Biochemist: How does a binder cover a hydrophobic patch surrounded by both acidic and basic side chains? That is the problem at this site on the OCT domain of the Staphylococcus aureus GTPase Obg.

The target sequence is: KHTPSQDKFTILRDDDGAYVVSGNAIERMFKMTDFNSDPAVRRFARQMRSMGIDDALRERGCKNGDIVRILGGEFEFVE

The starting minibinder, 72 residues long, is: GVKDEREQAIERLQKRQRKLRLQRVVVLDKMEYKEDRGLDGTPKYAGLQAKLVEVQALERDVKARIDALKAM

This is the structural model for those sequences.
Amino acid sequence: KHTPSQDKFTILRDDDGAYVVSGNAIERMFKMTDFNSDPAVRRFARQMRSMGIDDALRERGCKNGDIVRILGGEFEFVE
Amino acid sequence: GVKDEREQAIERLQKRQRKLRLQRVVVLDKMEYKEDRGLDGTPKYAGLQAKLVEVQALERDVKARIDALKAM
């Protein structure tokens, strides 16, 4: 289950094949996250999952090892 | 000069360090999700364990390289 509007995000493919995730909520959380702080980064990762971003990536064909990009942050998708 | 080159190397390593930290946390989150659902005996979970070891080793290496450059 999800709440309307608060969980909206868009996934598009970049020219290099990366899955680019965008949306007001996730971008705000990324900007507020101190990526030098393990607890902060853990919270960010949990919020990505709770928003359904992981599921949406899989639905679009994202596989183990594909790159996920949010603003200036990148990570490999893992199953 | 040499000083500029060292500072640039530190910056590149620090960017890599932040990416590795995000990667480690993403892997850990997925492992916790599978553990909570009894999936920790699967090939996918074993793959996550291997990835975690790899990322942690890279993090240690990057940290050591940063520390060495700062000590010069």

Structural biologist: It has to match shape and charge together. All the structures and binding effects here are computed, with no experimental measurement behind them. Each mutant is compared with the parent, meaning the best design so far.

Biochemist: Take K to T at position 51, on the binder's second helix.

Structural biologist: K51 forms a salt bridge with target E76. The mutant ranks lower. Threonine makes no lasting target contact, and binder Q23 loses its hydrogen bond to the E76 backbone, bonding to the side chain instead. Losing the charge pair probably contributes.

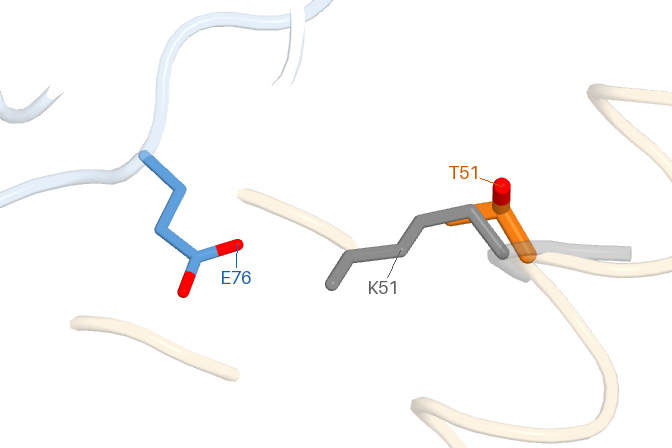
K to T at position 51 near target E76, with the old side chain gray, the new one orange and target residues blue. Each close-up shows one of several predicted models, with close polar atoms joined by dashes; the text goes by what most predictions agree on, which may be fewer bonds.

Biochemist: What about R to Y at position 21, on the first helix?

Structural biologist: On the target, R21 pairs with D38, hydrogen-bonds to the F35 backbone and lies against F35, N36 and V41. Predicted affinity decreases sharply. The mutant cannot be placed reliably, so its contacts are unknown, but tyrosine presumably cannot replace arginine's charged, hydrogen-bonding tip.

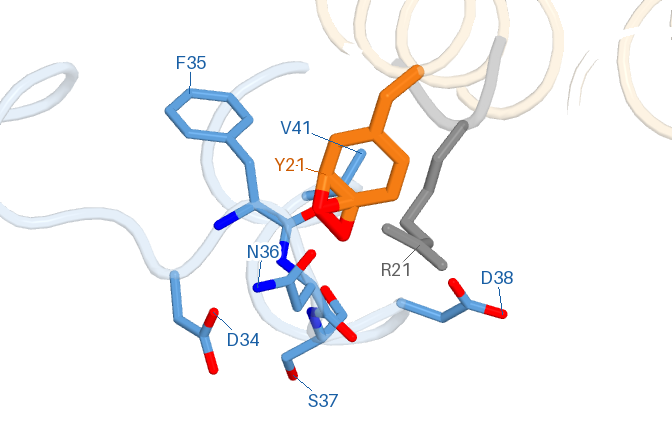
R to Y at position 21, with target F35, N36, D38 and V41.

Biochemist: And K to N at position 51?

Structural biologist: This again removes the lysine that pairs with target E76, and predicted affinity decreases. Asparagine finds no stable partner, and binder Q23 again loses its backbone bond. Both neutral replacements suggest that lysine's reach and charge matter.

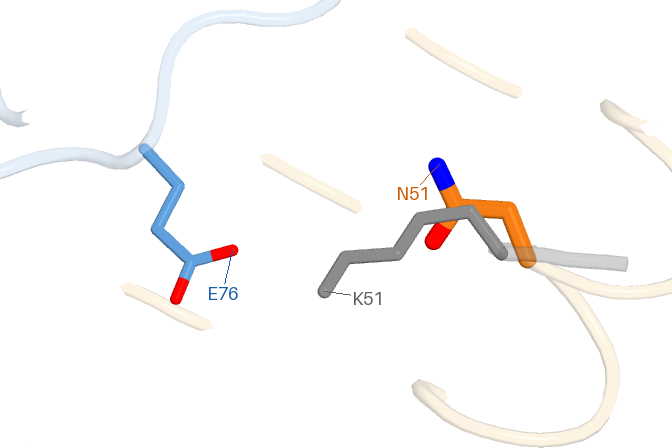
K to N at position 51, beside target E76.

Biochemist: How does K to A at position 30 fare?

Structural biologist: K30 bridges to target D54 and touches V78 and E79, but also sits near the target's positive R58. The mutant ranks far higher and becomes the parent. Alanine only grazes target R49 and V78, while binder R18 and R21 gain packing against target N36 and D38, respectively. Relief from repulsion or crowding may outweigh the lost salt bridge.

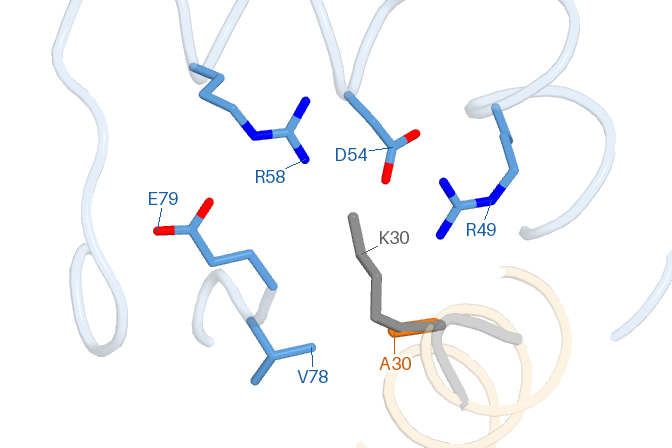
K to A at position 30, among target R49, D54, R58, V78 and E79.

Biochemist: With A30 in place, what does K to R at position 34 do?

Structural biologist: K34 now just brushes target E79. Arginine ranks lower, although it hydrogen-bonds to the E79 backbone. The contacts do not explain the decrease.

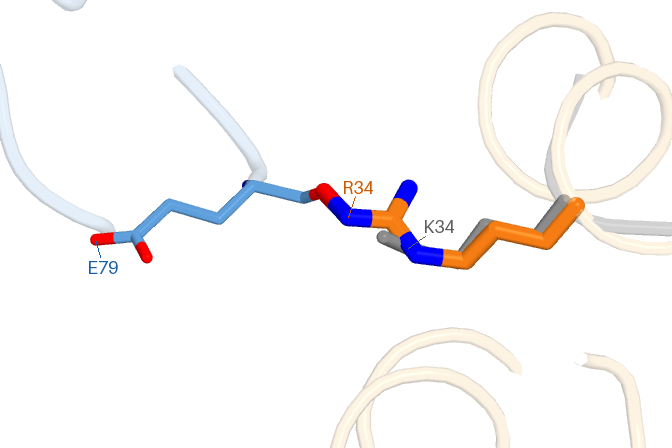
K to R at position 34, near target E79.

Biochemist: What happens with D to E at position 61?

Structural biologist: D61, on the second helix, has no persistent contact with the target. Predicted affinity is essentially unchanged, and the parent stays. Glutamate makes no such contact either, so its extra length probably goes unnoticed.

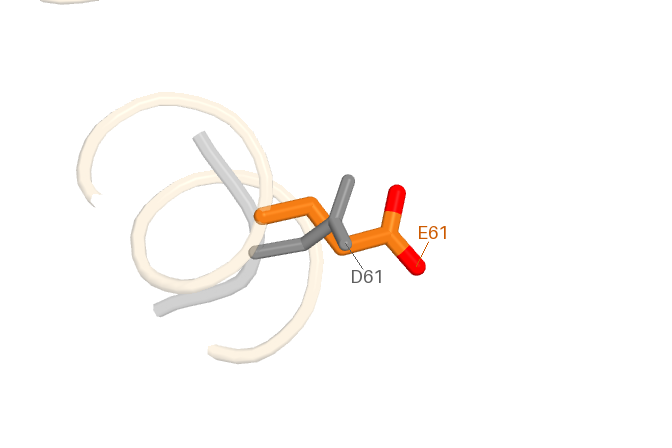
D to E at position 61, with no target residue close enough to show.

Biochemist: And V to T at position 27?

Structural biologist: V27 rests against target V78. The mutant ranks about level with the parent and is not kept. Threonine touches V78 only lightly, and binder Q23 loses contact with target F75. Threonine's similar branched shape may be enough here.

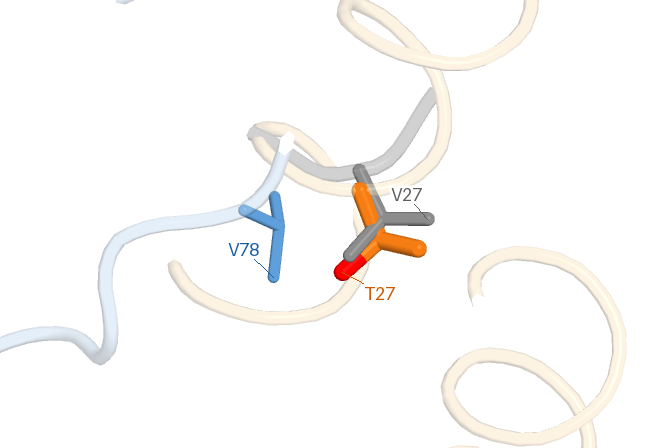
V to T at position 27, beside target V78.

Biochemist: What comes of Q to Y at position 23?

Structural biologist: Q23 lies against F75 and E76 on a target strand and hydrogen-bonds to the E76 backbone. Tyrosine ranks far lower. No dependable bound arrangement emerges, so I can only suggest that the ring fits poorly where the slender amide sits.

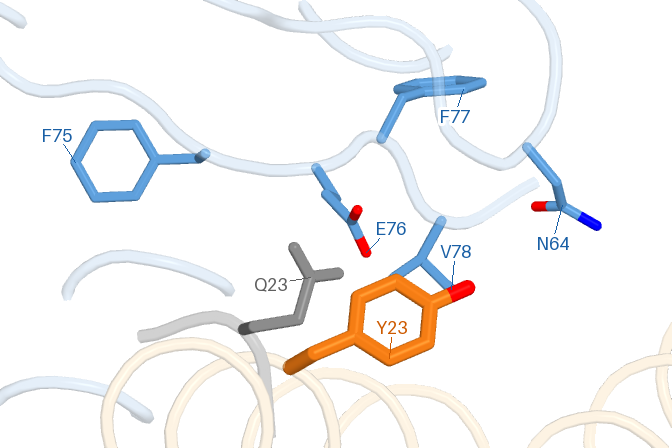
Q to Y at position 23, with target F75, E76, F77 and V78.

Biochemist: How about R to M at position 18?

Structural biologist: R18 leans on F35 and N36 in a target loop. There is a large decrease in predicted affinity. Methionine keeps only the F35 contact, while binder R21 gains a hydrogen bond to N36 and loses packing against target D38. This loop may prefer a polar partner at position 18.

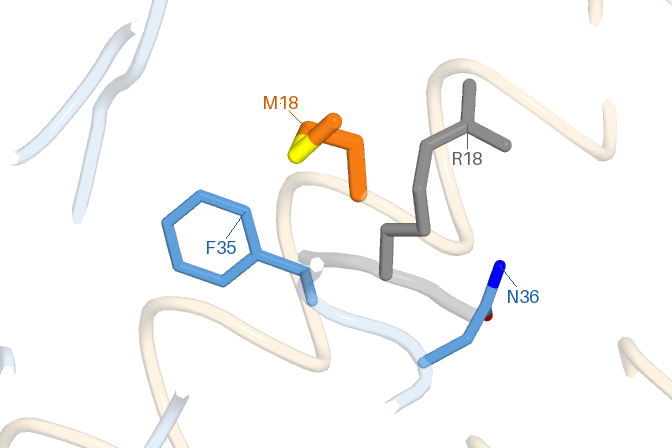
R to M at position 18, against target F35 and N36.

Biochemist: What does L to K at position 28 give?

Structural biologist: L28 has no regular target partner in this parent. The mutant ranks lower. Lysine has none either, so the contacts offer no explanation, though a positive charge near target R42 could be unfavorable.

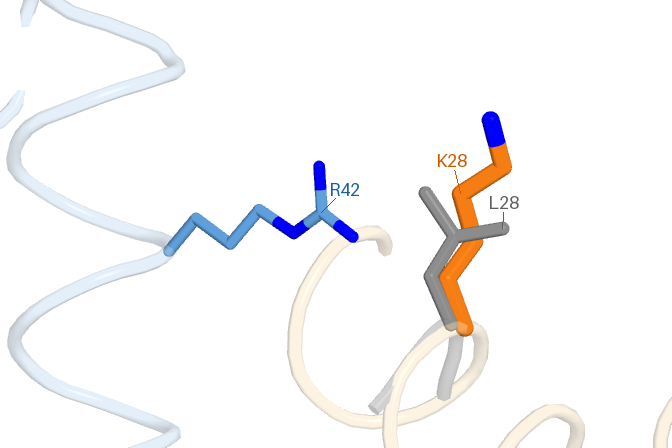
L to K at position 28, near target R42.

Biochemist: And R to G at position 21?

Structural biologist: R21 holds the target's F35 backbone and D38, and also touches N36 and V41. Predicted affinity decreases steeply. Glycine keeps none of this, binder R18 loses target F35 and N36, and binder L22 loses target V41. Arginine appears to anchor this whole region, and glycine may also loosen the helix.

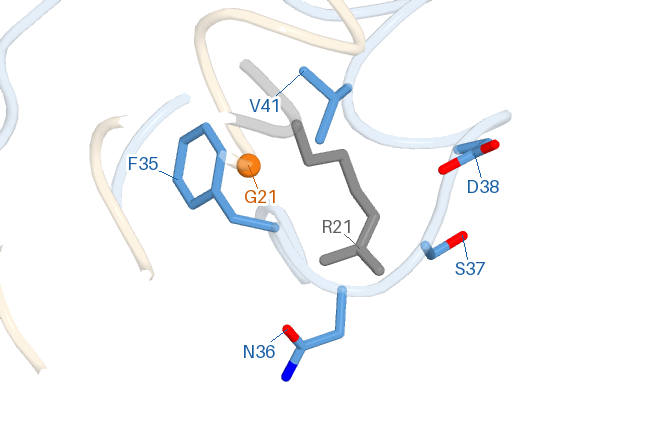
R to G at position 21, with target F35, N36, D38 and V41.

Biochemist: What about V to M at position 25?

Structural biologist: V25 sits against V41 and R42 on a target helix. Predicted affinity increases, making this mutant the parent. Methionine keeps those contacts and reaches target D38, while binder D29 gains contact with target A45. The longer side chain probably covers the helix surface more fully.

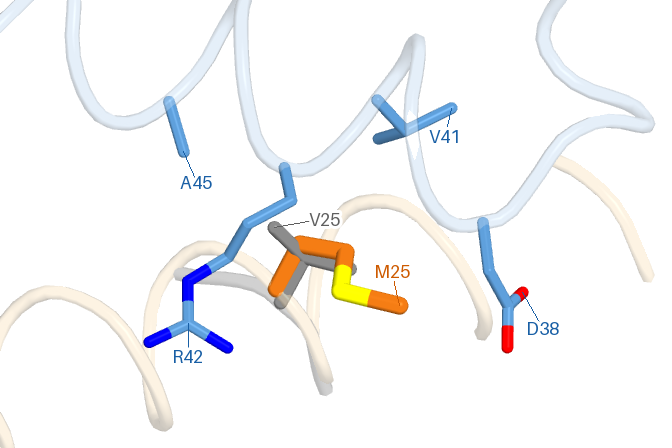
V to M at position 25, facing target D38, V41, R42 and A45.

Biochemist: On the parent with A30 and M25, how does Y to H at position 33 do?

Structural biologist: Y33 lies along target R49. The ranking hardly moves, so tyrosine stays. Histidine makes the same contact, suggesting that either ring can serve.

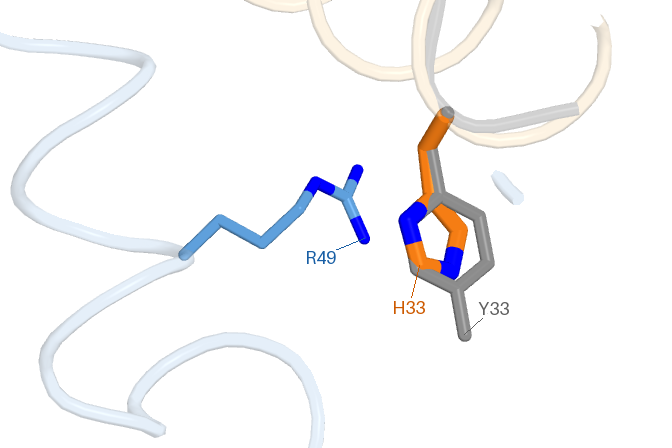
Y to H at position 33, beside target R49.

Biochemist: And D to Q at position 29?

Structural biologist: D29 touches target A45 and forms a salt bridge with target R49. The mutant ranks far lower. Glutamine still touches both, hydrogen-bonds to R49 and adds target R46, but it is neutral. Among these arginines, negative charge seems worth more than extra contact.

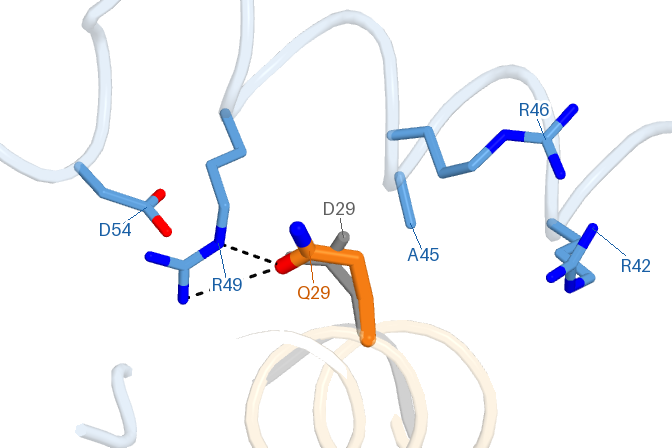
D to Q at position 29, among target R42, A45, R46 and R49.

Biochemist: What follows from M to H at position 25?

Structural biologist: M25 spans target D38, V41 and R42. Predicted affinity holds about steady, and methionine is retained. Histidine covers the same residues and hydrogen-bonds to the side chain and backbone of D38. The cost of stripping water from those polar groups may cancel the benefit.

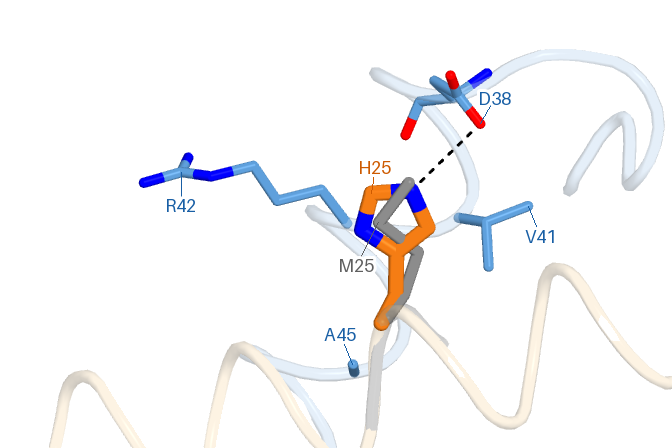
M to H at position 25, facing target D38, V41, R42 and A45.

Biochemist: How about R to H at position 18?

Structural biologist: The arginine contacts target F35 and N36. This mutant ranks much the same, leaving the parent in place. Histidine keeps both contacts and hydrogen-bonds to N36, although binder K19 loses its salt bridge to target E74. Set beside methionine, this suggests that engaging N36 matters more than a full positive charge.

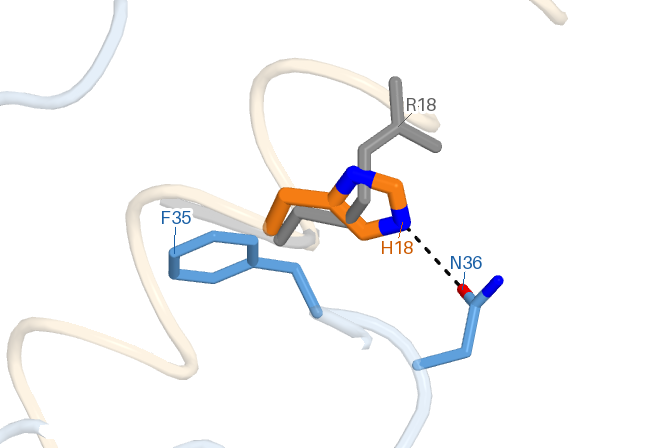
R to H at position 18, against target F35 and N36.

Biochemist: What does L to K at position 22 do?

Structural biologist: L22 nestles among target F35, V41, F44 and F75. With lysine, predicted affinity decreases greatly. It keeps only F35 and hydrogen-bonds to the target's E74 backbone, while binder R18 and K19 lose interactions. The hydrophobic patch likely offers nothing to compensate for burying a charge.

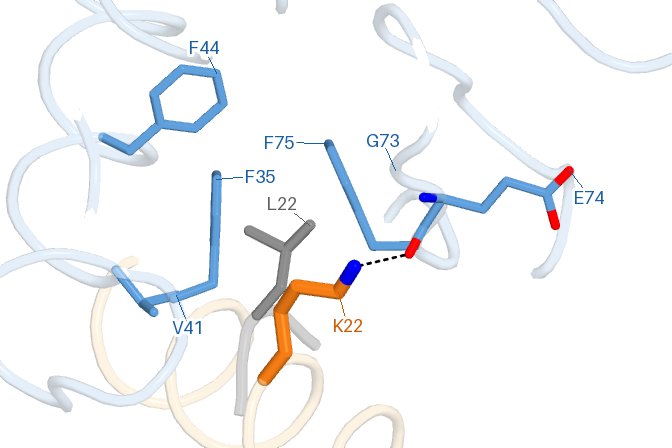
L to K at position 22, among target F35, V41, F44, E74 and F75.

Biochemist: And Q to I at position 23?

Structural biologist: Q23 touches target F75 and E76 and bonds to the E76 backbone. Isoleucine ranks much lower. It touches only E76, and its side chain cannot hydrogen-bond. Together with tyrosine, it points to a need for a well-placed amide at this strand.

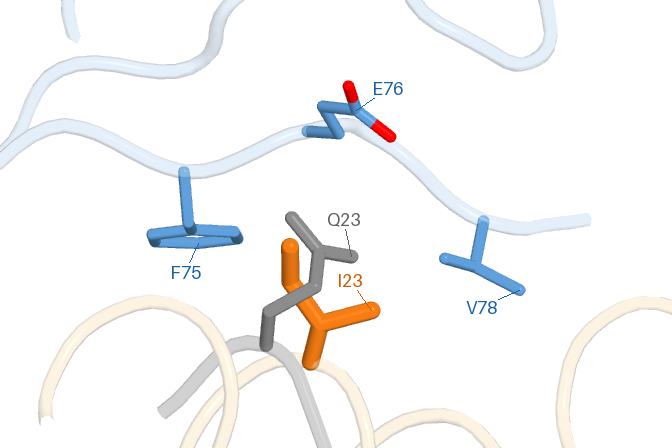
Q to I at position 23, with target F75, E76 and V78.

Biochemist: Which design ranks highest overall?

Structural biologist: The one carrying K to A at position 30 and V to M at position 25. It ranks far higher than the start, and its interface is predicted with confidence.

Its sequence is: GVKDEREQAIERLQKRQRKLRLQRMVVLDAMEYKEDRGLDGTPKYAGLQAKLVEVQALERDVKARIDALKAM

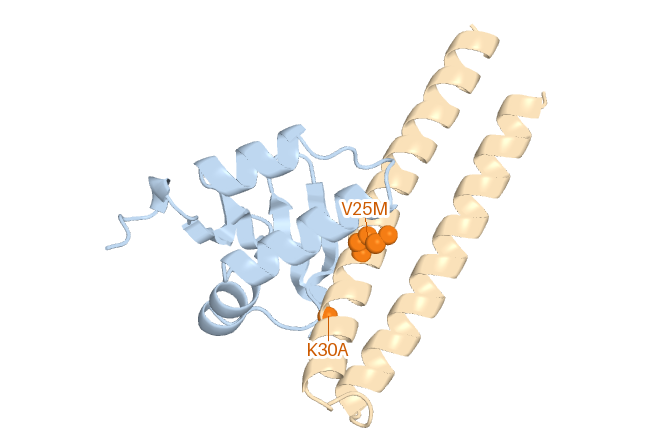
The final complex, with the target pale blue, the binder pale orange and the changed side chains, M25 and A30, as orange spheres.

Biochemist: So what does this target want from a binder?

Structural biologist: The predictions favor a helix that sets L22 into the hydrophobic patch, flanked by R21 for the target's D38 and F35 backbone, and by Q23 for its E76 backbone. They also favor matched charges, with binder D29 facing target R49 and binder K51 reaching from the second helix to target E76.

Other binder positions allow more choice: methionine or histidine at 25 to cover the target helix, arginine or histidine at 18 to meet the loop, valine or threonine at 27, and tyrosine or histidine at 33. At 30, near target R58, small, neutral alanine is preferred.

The predictions argue against lysine at 22, 28 or 30, arginine at 34, methionine at 18, replacing R21 or Q23, and neutralizing 29 or 51. An added hydrogen bond alone is no guarantee of higher predicted affinity.